Student: This site on an acyl-CoA dehydrogenase/oxidase C-terminal domain-containing protein from Lonsdalea mixes small alanines and glycines with tyrosines and charged side chains. How can a binder cover the nonpolar patches while satisfying the polar groups beside them?

The target is: MMALNVEKLAQAASYGRLLDPVDALSRFTGLVTGTPGGLACHGIGLLPGEASSRLYHPDGAEIPLDGCTPLPADRVLSFMHLRKVAITGSRPAPHWLSLMSVALRLGVVARMLDISYAHLNQRTSFGQKTTRHPLIKASFASIYGEITQLQGQLSVRLEQADFEDLEQEHLAITQLSAQAEKLMGGHGYLLGNTHTLSHFSMMVYCVFGKTGSADSAVNQVNEAWQSLR

The starting 84-residue minibinder is: LSEPARMALSLRFDLVDLFKRWVNGQGVSRKTVKRIAKKFKKFKRKVKDNGGFSMLQDFPFTNWLIAVDLLGYEEEEVEEIYNS

A model of the two together, with the target as the first chain:
Amino acid sequence: MMALNVEKLAQAASYGRLLDPVDALSRFTGLVTGTPGGLACHGIGLLPGEASSRLYHPDGAEIPLDGCTPLPADRVLSFMHLRKVAITGSRPAPHWLSLMSVALRLGVVARMLDISYAHLNQRTSFGQKTTRHPLIKASFASIYGEITQLQGQLSVRLEQADFEDLEQEHLAITQLSAQAEKLMGGHGYLLGNTHTLSHFSMMVYCVFGKTGSADSAVNQVNEAWQSLR
Amino acid sequence: LSEPARMALSLRFDLVDLFKRWVNGQGVSRKTVKRIAKKFKKFKRKVKDNGGFSMLQDFPFTNWLIAVDLLGYEEEEVEEIYNS
Repeated sequence: MMALNVEKLAQAASYGRLLDPVDALSRFTGLVTGTPGGLACHGIGLLPGEASSRLYHPDGAEIPLDGCTPLPADRVLSFMHLRKVAITGSRPAPHWLSLMSVALRLGVVARMLDISYAHLNQRTSFGQKTTRHPLIKASFASIYGEITQLQGQLSVRLEQADFEDLEQEHLAITQLSAQAEKLMGGHGYLLGNTHTLSHFSMMVYCVFGKTGSADSAVNQVNEAWQSLR
Repeated sequence: LSEPARMALSLRFDLVDLFKRWVNGQGVSRKTVKRIAKKFKKFKRKVKDNGGFSMLQDFPFTNWLIAVDLLGYEEEEVEEIYNS
């Protein structure tokens, strides 16, 4: 059940590209644990705002919510119908979960790019649609190409059981997300747009993608969120 | 690797090549577009035959539609190629 394979990576990426963040998280948890819901690492749980939602460790063990402390309200998380909680009994994110998180984040950045592509393809500049400008087209082609290449890298990493140094994939995704936001111009900062998706992507990275000491996870999540503002 | 996974990997190489052609100012022949379209038809059938989720093929198929649009193929032309 918990065996990682190429199909699960493809599913995680598809969830990020095609589903709203709350549904993407819930189904991502389903891929990881066998049951949809919320997921916790590094002393932080990220879960749907719905009161009936359940929270799990990556191994599928349920975390009772009555022992959790709600973390401060976040306007962007609330807009996405997500909440975060502090848990006791912190566990680090396993390396295989970090790989799954790269896949989910690749999907999210592809969605940001799809939104930007649709937006710019409808606009005109100097009597042409914006996506017909050579430099704009080159930007889209380069970013879509890099997303596609990184998906191939994940398949190779999985086949070789090589989960070391995933920080470079996570960094590349963060940089691609920034590029996708720039293509949107000022529209990217509206709630429900590429900025909201970029925030979700960073939360996935901070909670499920970083491997390391659990003691600093809450500060790292808050620090990463501030860097997106 | 399973057969759907090998087909997905082969399609990813084709897609990266299409985006690189555009970046480099190169075109792509109708024959190449048709060859990749045939790979997608086979991939979709294989995914369905193995009980796969439709979402598995949607990600790379969307990339293909975008790539051929960037390379100058009209929507009607792409539809003809895919259905031929």

Tutor: It lays its first and third helices against the target's helices. Each round compares a variant with the working design, the best so far. All the structures and binding effects come from computation rather than experiment.

Student: I'm tempted to skip G51E/P60L. Would I miss a better binder?

Tutor: Yes, keep it; predicted binding is far better. In the binder's third helix, Gly51 and Pro60 have no steady target contact, whereas Glu51 grazes target Gln11 and Leu60 grazes target Gln151. Binder Arg12 also switches its hydrogen bond from target Ser155 to Gln151. These light contacts hardly explain the gain. Replacing proline may steady the helix, but neither substitution is tested alone. Both enter the working design.

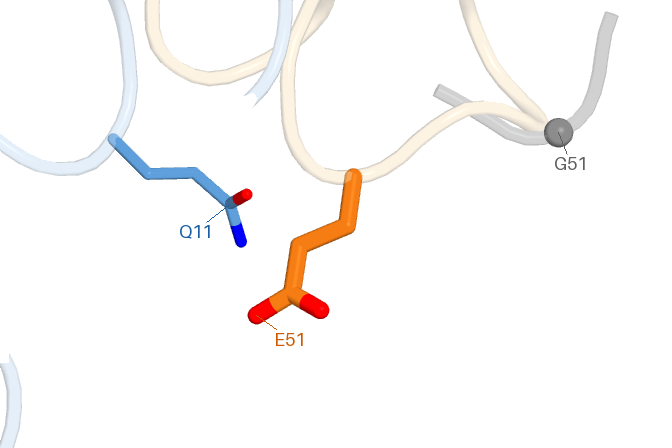
G51E near target Gln11, with the old binder laid onto the new pose, the old side chain gray, the new one orange and the target's residues blue. The close-ups each come from a single predicted structure, whose polar contacts are dashed; the text follows the consensus of the predictions, so the two can differ.

Student: Is E51Y/I66W an upgrade or a downgrade?

Tutor: A large predicted downgrade. Binder Ile66 normally rests against target Tyr117 and Tyr144, while binder Glu51 only brushes the surface. The variant cannot be placed reliably. Tryptophan may be too bulky beside those tyrosines, though either substitution could be responsible.

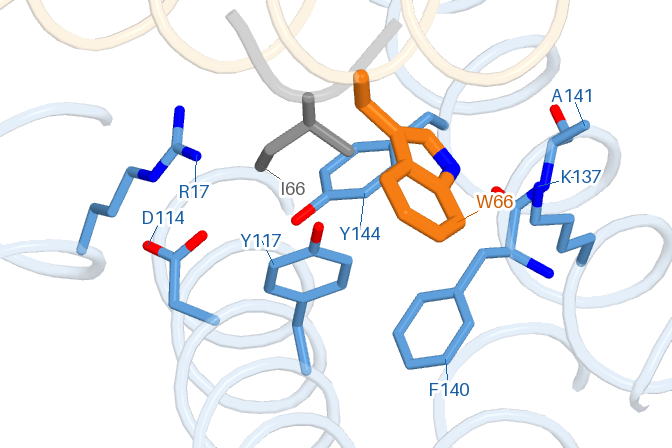
I66W with target Tyr117, Phe140 and Tyr144.

Student: Would binding be better or worse after F59Y?

Tutor: Worse, according to the prediction. Binder Phe59 nestles among target Ala13, Arg17, Ala110 and Gln151. Tyrosine adds a hydrogen bond to Gln151 but leaves Ala110, and binder Arg12 loses its own bond to Gln151. The hydroxyl seems to cost more in fit than it repays.

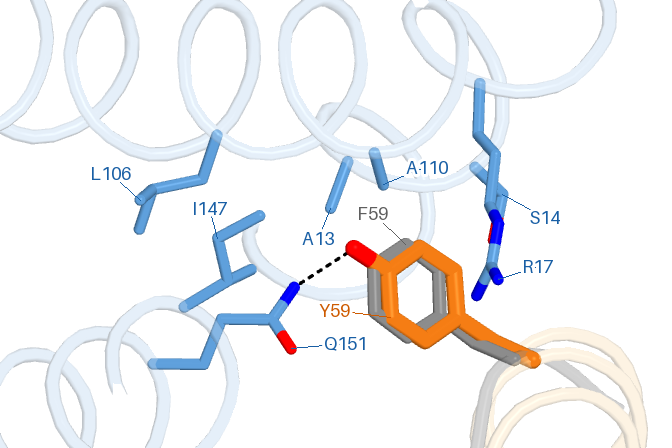
F59Y among target Ala13, Arg17, Ala110 and Gln151.

Student: What would you expect L1M/M55L to do to binding strength?

Tutor: Probably nothing; the prediction is about level. At the binder's tip, Met1 keeps leucine's contact with target Glu159 and adds a backbone hydrogen bond. Binder Leu55 retains target Gln11 and Ser14 but loses Tyr15. The working design stays as it is.

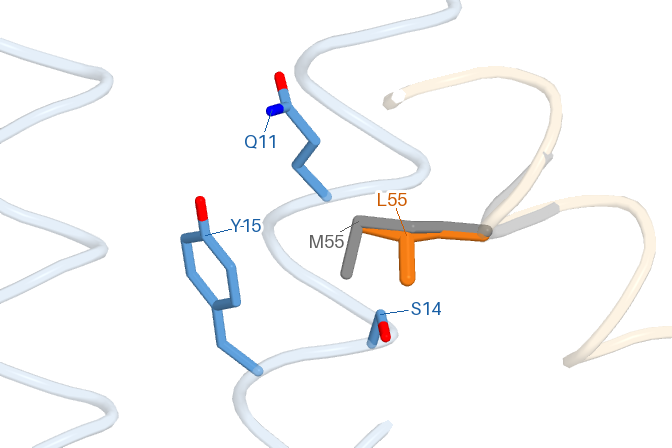
M55L beside target Gln11, Ser14 and Tyr15.

Student: A colleague thinks L60M binds more poorly than the working design. Is that so?

Tutor: Yes, modelled binding is weaker. Binder Leu60's light touch on target Gln151 disappears with methionine, and binder Arg12 loses both its packing and its hydrogen bond there. Branched leucine may help organize this corner better than flexible methionine does.

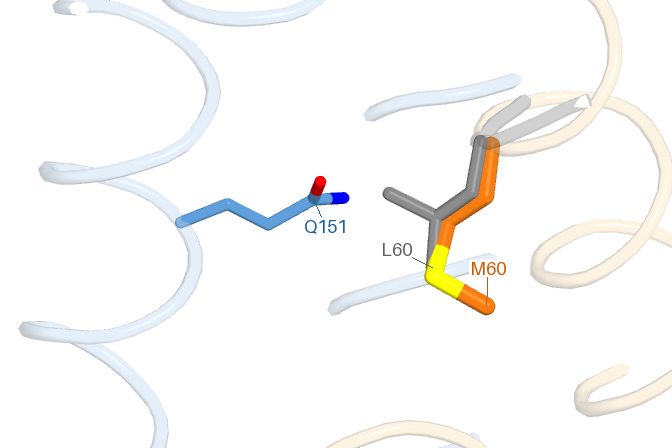
L60M near target Gln151.

Student: Should I expect G52L/N63E to boost binding?

Tutor: No, expect a steep decline. Binder Gly52 lies close to target Glu7, Ala10 and Gln11, and binder Asn63 hydrogen-bonds to target Arg17 and Thr148. No dependable arrangement emerges for the variant. Leucine might crowd the first spot, or the longer, charged glutamate might break the bridge at the second.

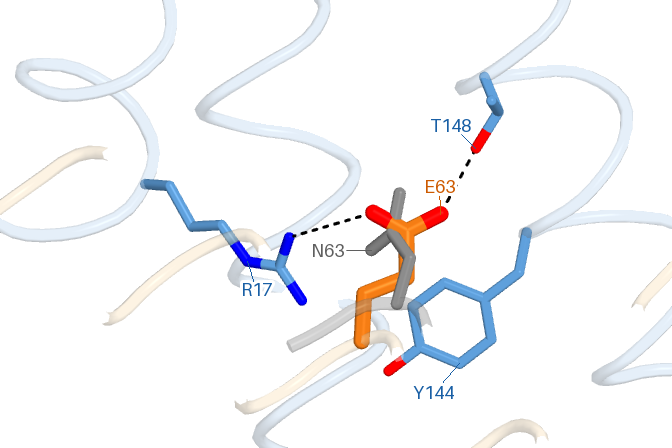
N63E with target Arg17, Tyr144 and Thr148.

Student: Would dropping L1Y/F59D mean missing a better binder?

Tutor: No, drop it; predicted binding falls sharply. Binder Tyr1 still meets target Glu159. Binder Asp59 forms a salt bridge with target Arg17 but gives up the ring's contacts with Ala13, Ala110 and Gln151. A charge pair probably cannot replace that packing, although the two substitutions are not separated.

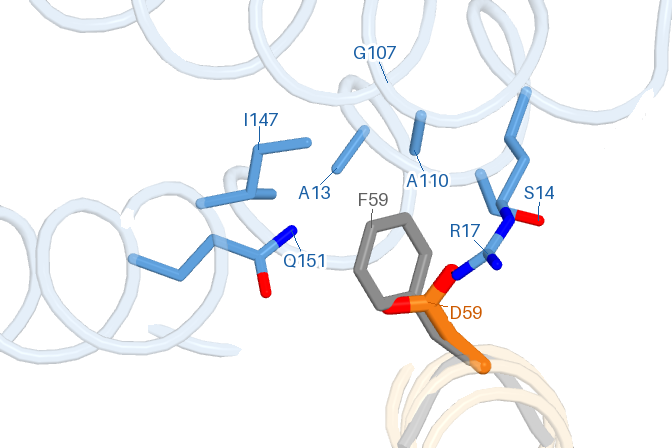
F59D among target Ala13, Arg17, Ala110 and Gln151.

Student: And is F59Q an upgrade or a downgrade?

Tutor: A downgrade, as modelled. Binder Gln59 hydrogen-bonds to the backbone of target Ala10 and touches Ala13 and Ser14, but loses phenylalanine's hold on Arg17, Ala110 and Gln151. Every replacement so far adds a polar bond yet fares worse, suggesting that this pocket prefers a plain nonpolar ring.

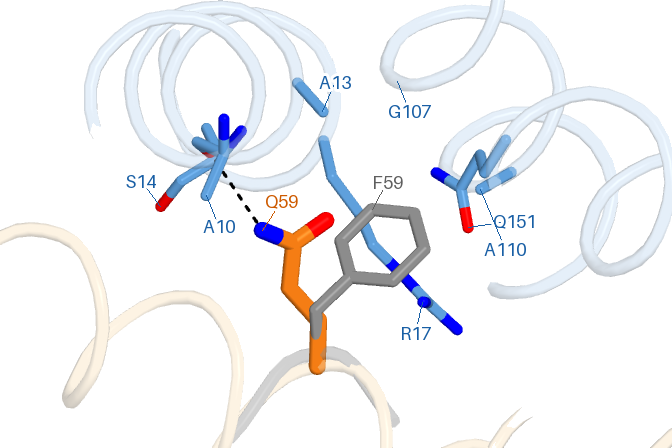
F59Q among target Ala10, Ala13, Ser14 and Arg17.

Student: Would the design bind better or worse with F19H/T62E?

Tutor: Far worse, the prediction says. Phe19, on the binder's first helix, covers target Ala141, Tyr144 and Gly145, while binder Thr62 leans on target Arg17. The variant has no trustworthy placement. Polar histidine may suit that nonpolar patch poorly, but glutamate could share the blame.

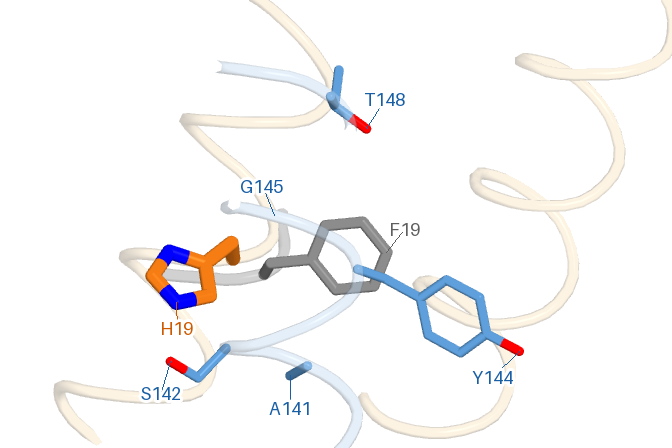
F19H facing target Ala141, Tyr144 and Gly145.

Student: What, if anything, should V16N do to binding?

Tutor: It is expected to weaken it greatly. Binder Val16 sits against target Thr148 and Gln149, whereas asparagine only skims them and Gly145. A new salt bridge from binder Glu51 to target Arg27 does not compensate. Asparagine likely pays to shed water without finding a partner.

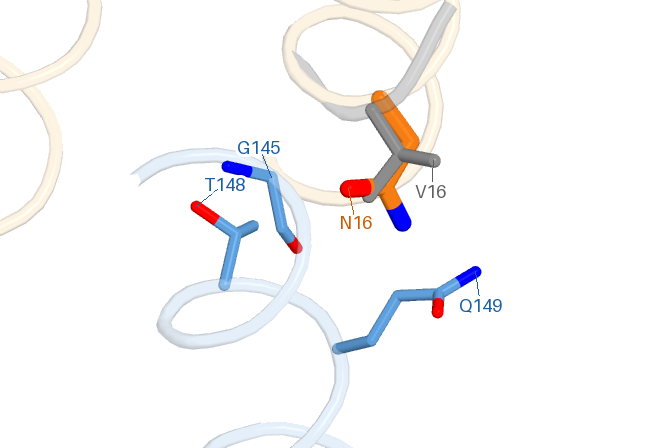
V16N beside target Gly145, Thr148 and Gln149.

Student: Is my colleague correct that R12E binds more poorly?

Tutor: No, computed binding is comparable. Binder Arg12 contacts target Thr148, Gln151 and Gly152. Glutamate loses Gly152 and the hydrogen bond to Gln151, yet still lies along Thr148 and Gln151. Packing apparently matters more here than charge or that bond. The working design keeps arginine.

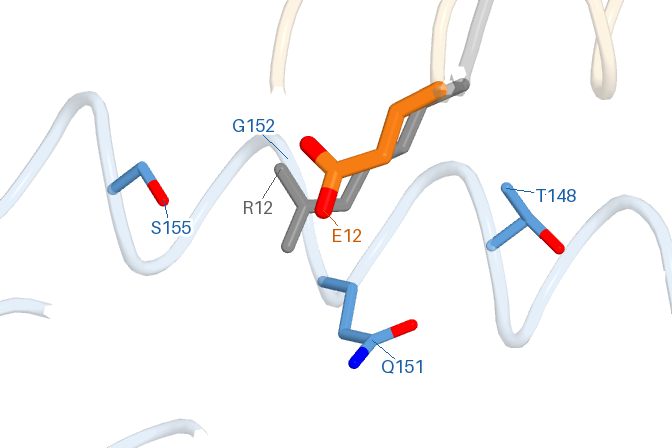
R12E with target Thr148, Gln151, Gly152 and Ser155.

Student: Is a boost likely from L70I/G72W?

Tutor: No, expect a large decline. Binder Leu70 reaches target Tyr117, Lys137, Phe140 and Ala141, with a backbone hydrogen bond to Lys137; isoleucine keeps only Tyr117. In the binder's next loop, Trp72 loses glycine's faint contact with target Arg132. Altered branching, lost loop flexibility or both could explain it.

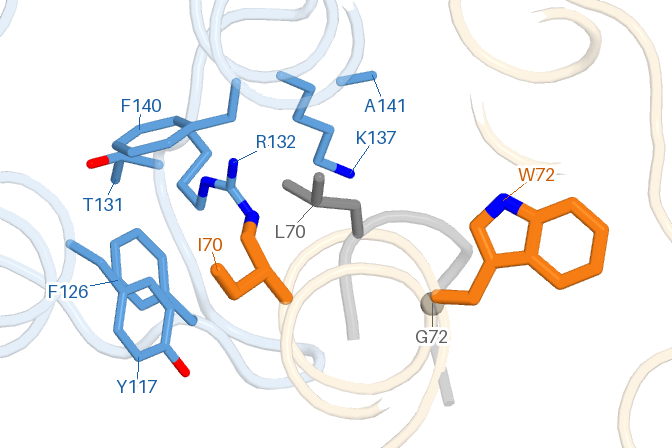
L70I/G72W near target Tyr117, Arg132, Lys137 and Phe140.

Student: If I leave out F53D, do I miss an improvement?

Tutor: No, predicted binding is far weaker. Binder Phe53 lies over target Val6 and Glu7, and the variant finds no convincing bound position. Aspartate would offer valine little nonpolar surface and might repel the glutamate.

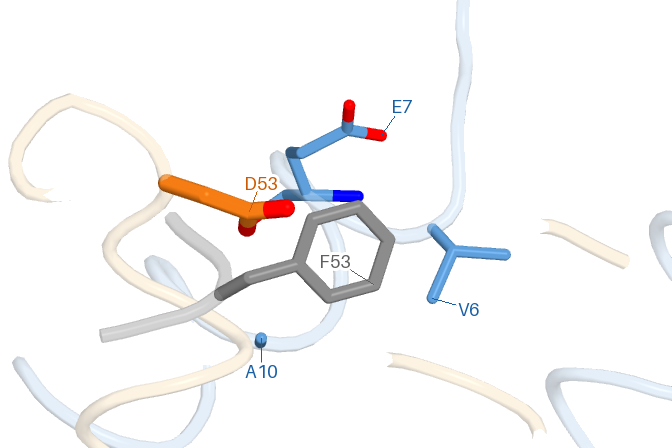
F53D, laid onto the working design's pose, by target Val6, Glu7 and Ala10.

Student: Does F19V count as an upgrade or a downgrade?

Tutor: A severe downgrade in the prediction. Without binder Phe19 spanning target Ala141, Tyr144 and Gly145, the complex cannot be modelled with confidence. Valine is nonpolar too, so the ring's reach and breadth probably matter over such small target residues.

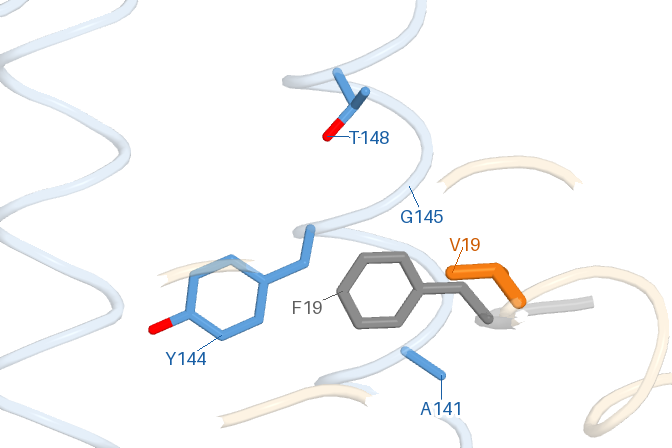
F19V facing target Ala141, Tyr144, Gly145 and Thr148.

Student: Better or worse after L1N/D69V?

Tutor: Much worse, as computed. Binder Asp69 hydrogen-bonds to target Tyr117 and pairs with Arg132. Valine merely brushes them, and binder Ile66 and Leu70 also slip off that tyrosine. Binder Asn1 trades packing for a hydrogen bond to target Glu159. I suspect the lost carboxylate, though this round does not isolate it.

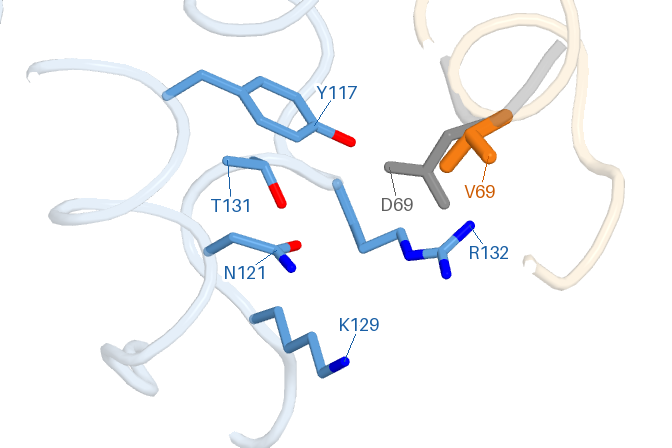
D69V beside target Tyr117, Asn121 and Arg132.

Student: What effect on binding would you expect from W22V?

Tutor: It is predicted to strengthen it. On the binder's first helix, Trp22 touches target Pro134, Lys137, Ala138 and Ala141. Valine keeps Lys137 and Ala141, while binder Val23 gains target Ser142. The contacts alone don't explain the gain, but a smaller side chain may let the helix settle more comfortably. W22V joins the working design.

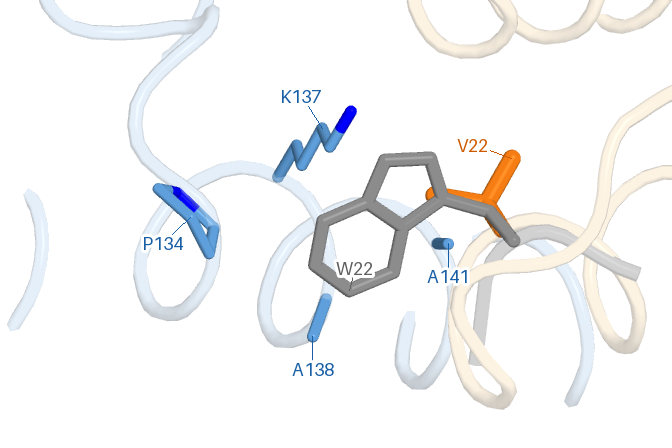
W22V with target Pro134, Lys137, Ala138 and Ala141.

Student: My colleague thinks M55L alone binds more poorly than this working design. Do you agree?

Tutor: No, predicted binding is similar. Binder Leu55 again keeps methionine's contacts with target Gln11 and Ser14 while losing Tyr15, so that contact seems dispensable. Methionine stays.

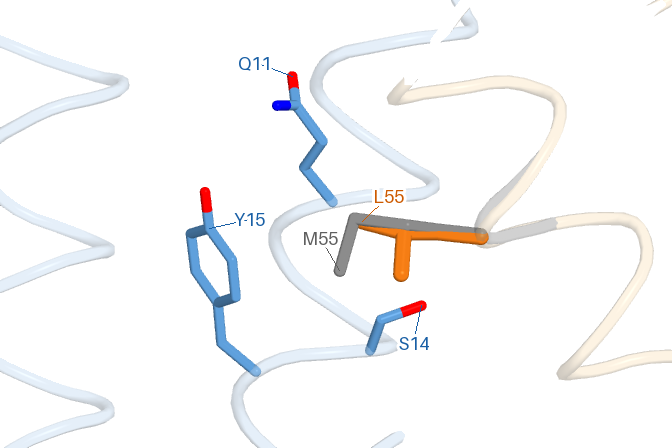
M55L against target Gln11, Ser14 and Tyr15.

Student: Should I expect F53V to boost binding?

Tutor: No, expect little change. Binder Val53 keeps target Glu7 but loses Val6, and binder Asn50 gains a hydrogen bond to that glutamate. Since valine is tolerated and aspartate is not, nonpolar character may matter more here than a ring. The substitution is not carried forward.

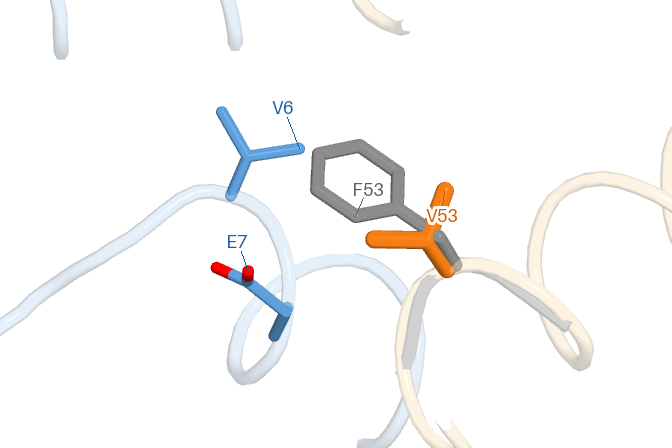
F53V near target Val6 and Glu7.

Student: Which design comes out best overall?

Tutor: The one carrying W22V/G51E/P60L, which has a confidently modelled interface and is predicted to bind far better than the start.

Its sequence is: LSEPARMALSLRFDLVDLFKRVVNGQGVSRKTVKRIAKKFKKFKRKVKDNEGFSMLQDFLFTNWLIAVDLLGYEEEEVEEIYNS

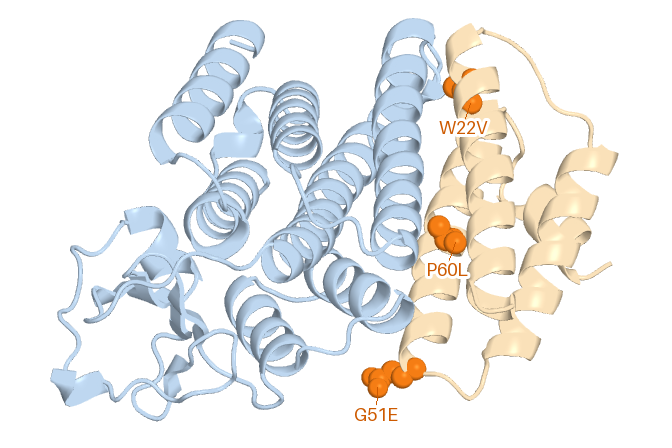
The final complex, with the target pale blue, the binder pale orange and the side chains changed by W22V/G51E/P60L as orange spheres.

Student: So what does this target want from a binder?

Tutor: The predictions favor a nonpolar core spread over two helices. Binder Phe19 covers target Ala141, Tyr144 and Gly145, and binder Phe59 fills the pocket by target Ala13 and Ala110. Binder Val16 adds compact packing on target Thr148 and Gln149. Valine is favored over tryptophan at binder position 22, and leucine over methionine at 60.

Paired substitutions suggest, less firmly, keeping binder Ile66 and Leu70 for packing and avoiding proline at 60. They also point to two polar anchors: binder Asn63, bridging target Arg17 and Thr148, and binder Asp69, holding target Tyr117 and Arg132.

Binder positions 12, 53 and 55 have some latitude, accepting glutamate, valine and leucine respectively. The predictions disfavor shrinking the ring at 19, adding polarity at 16 or 59, and placing aspartate at 53. In the core, they reward a close nonpolar fit over an extra hydrogen bond.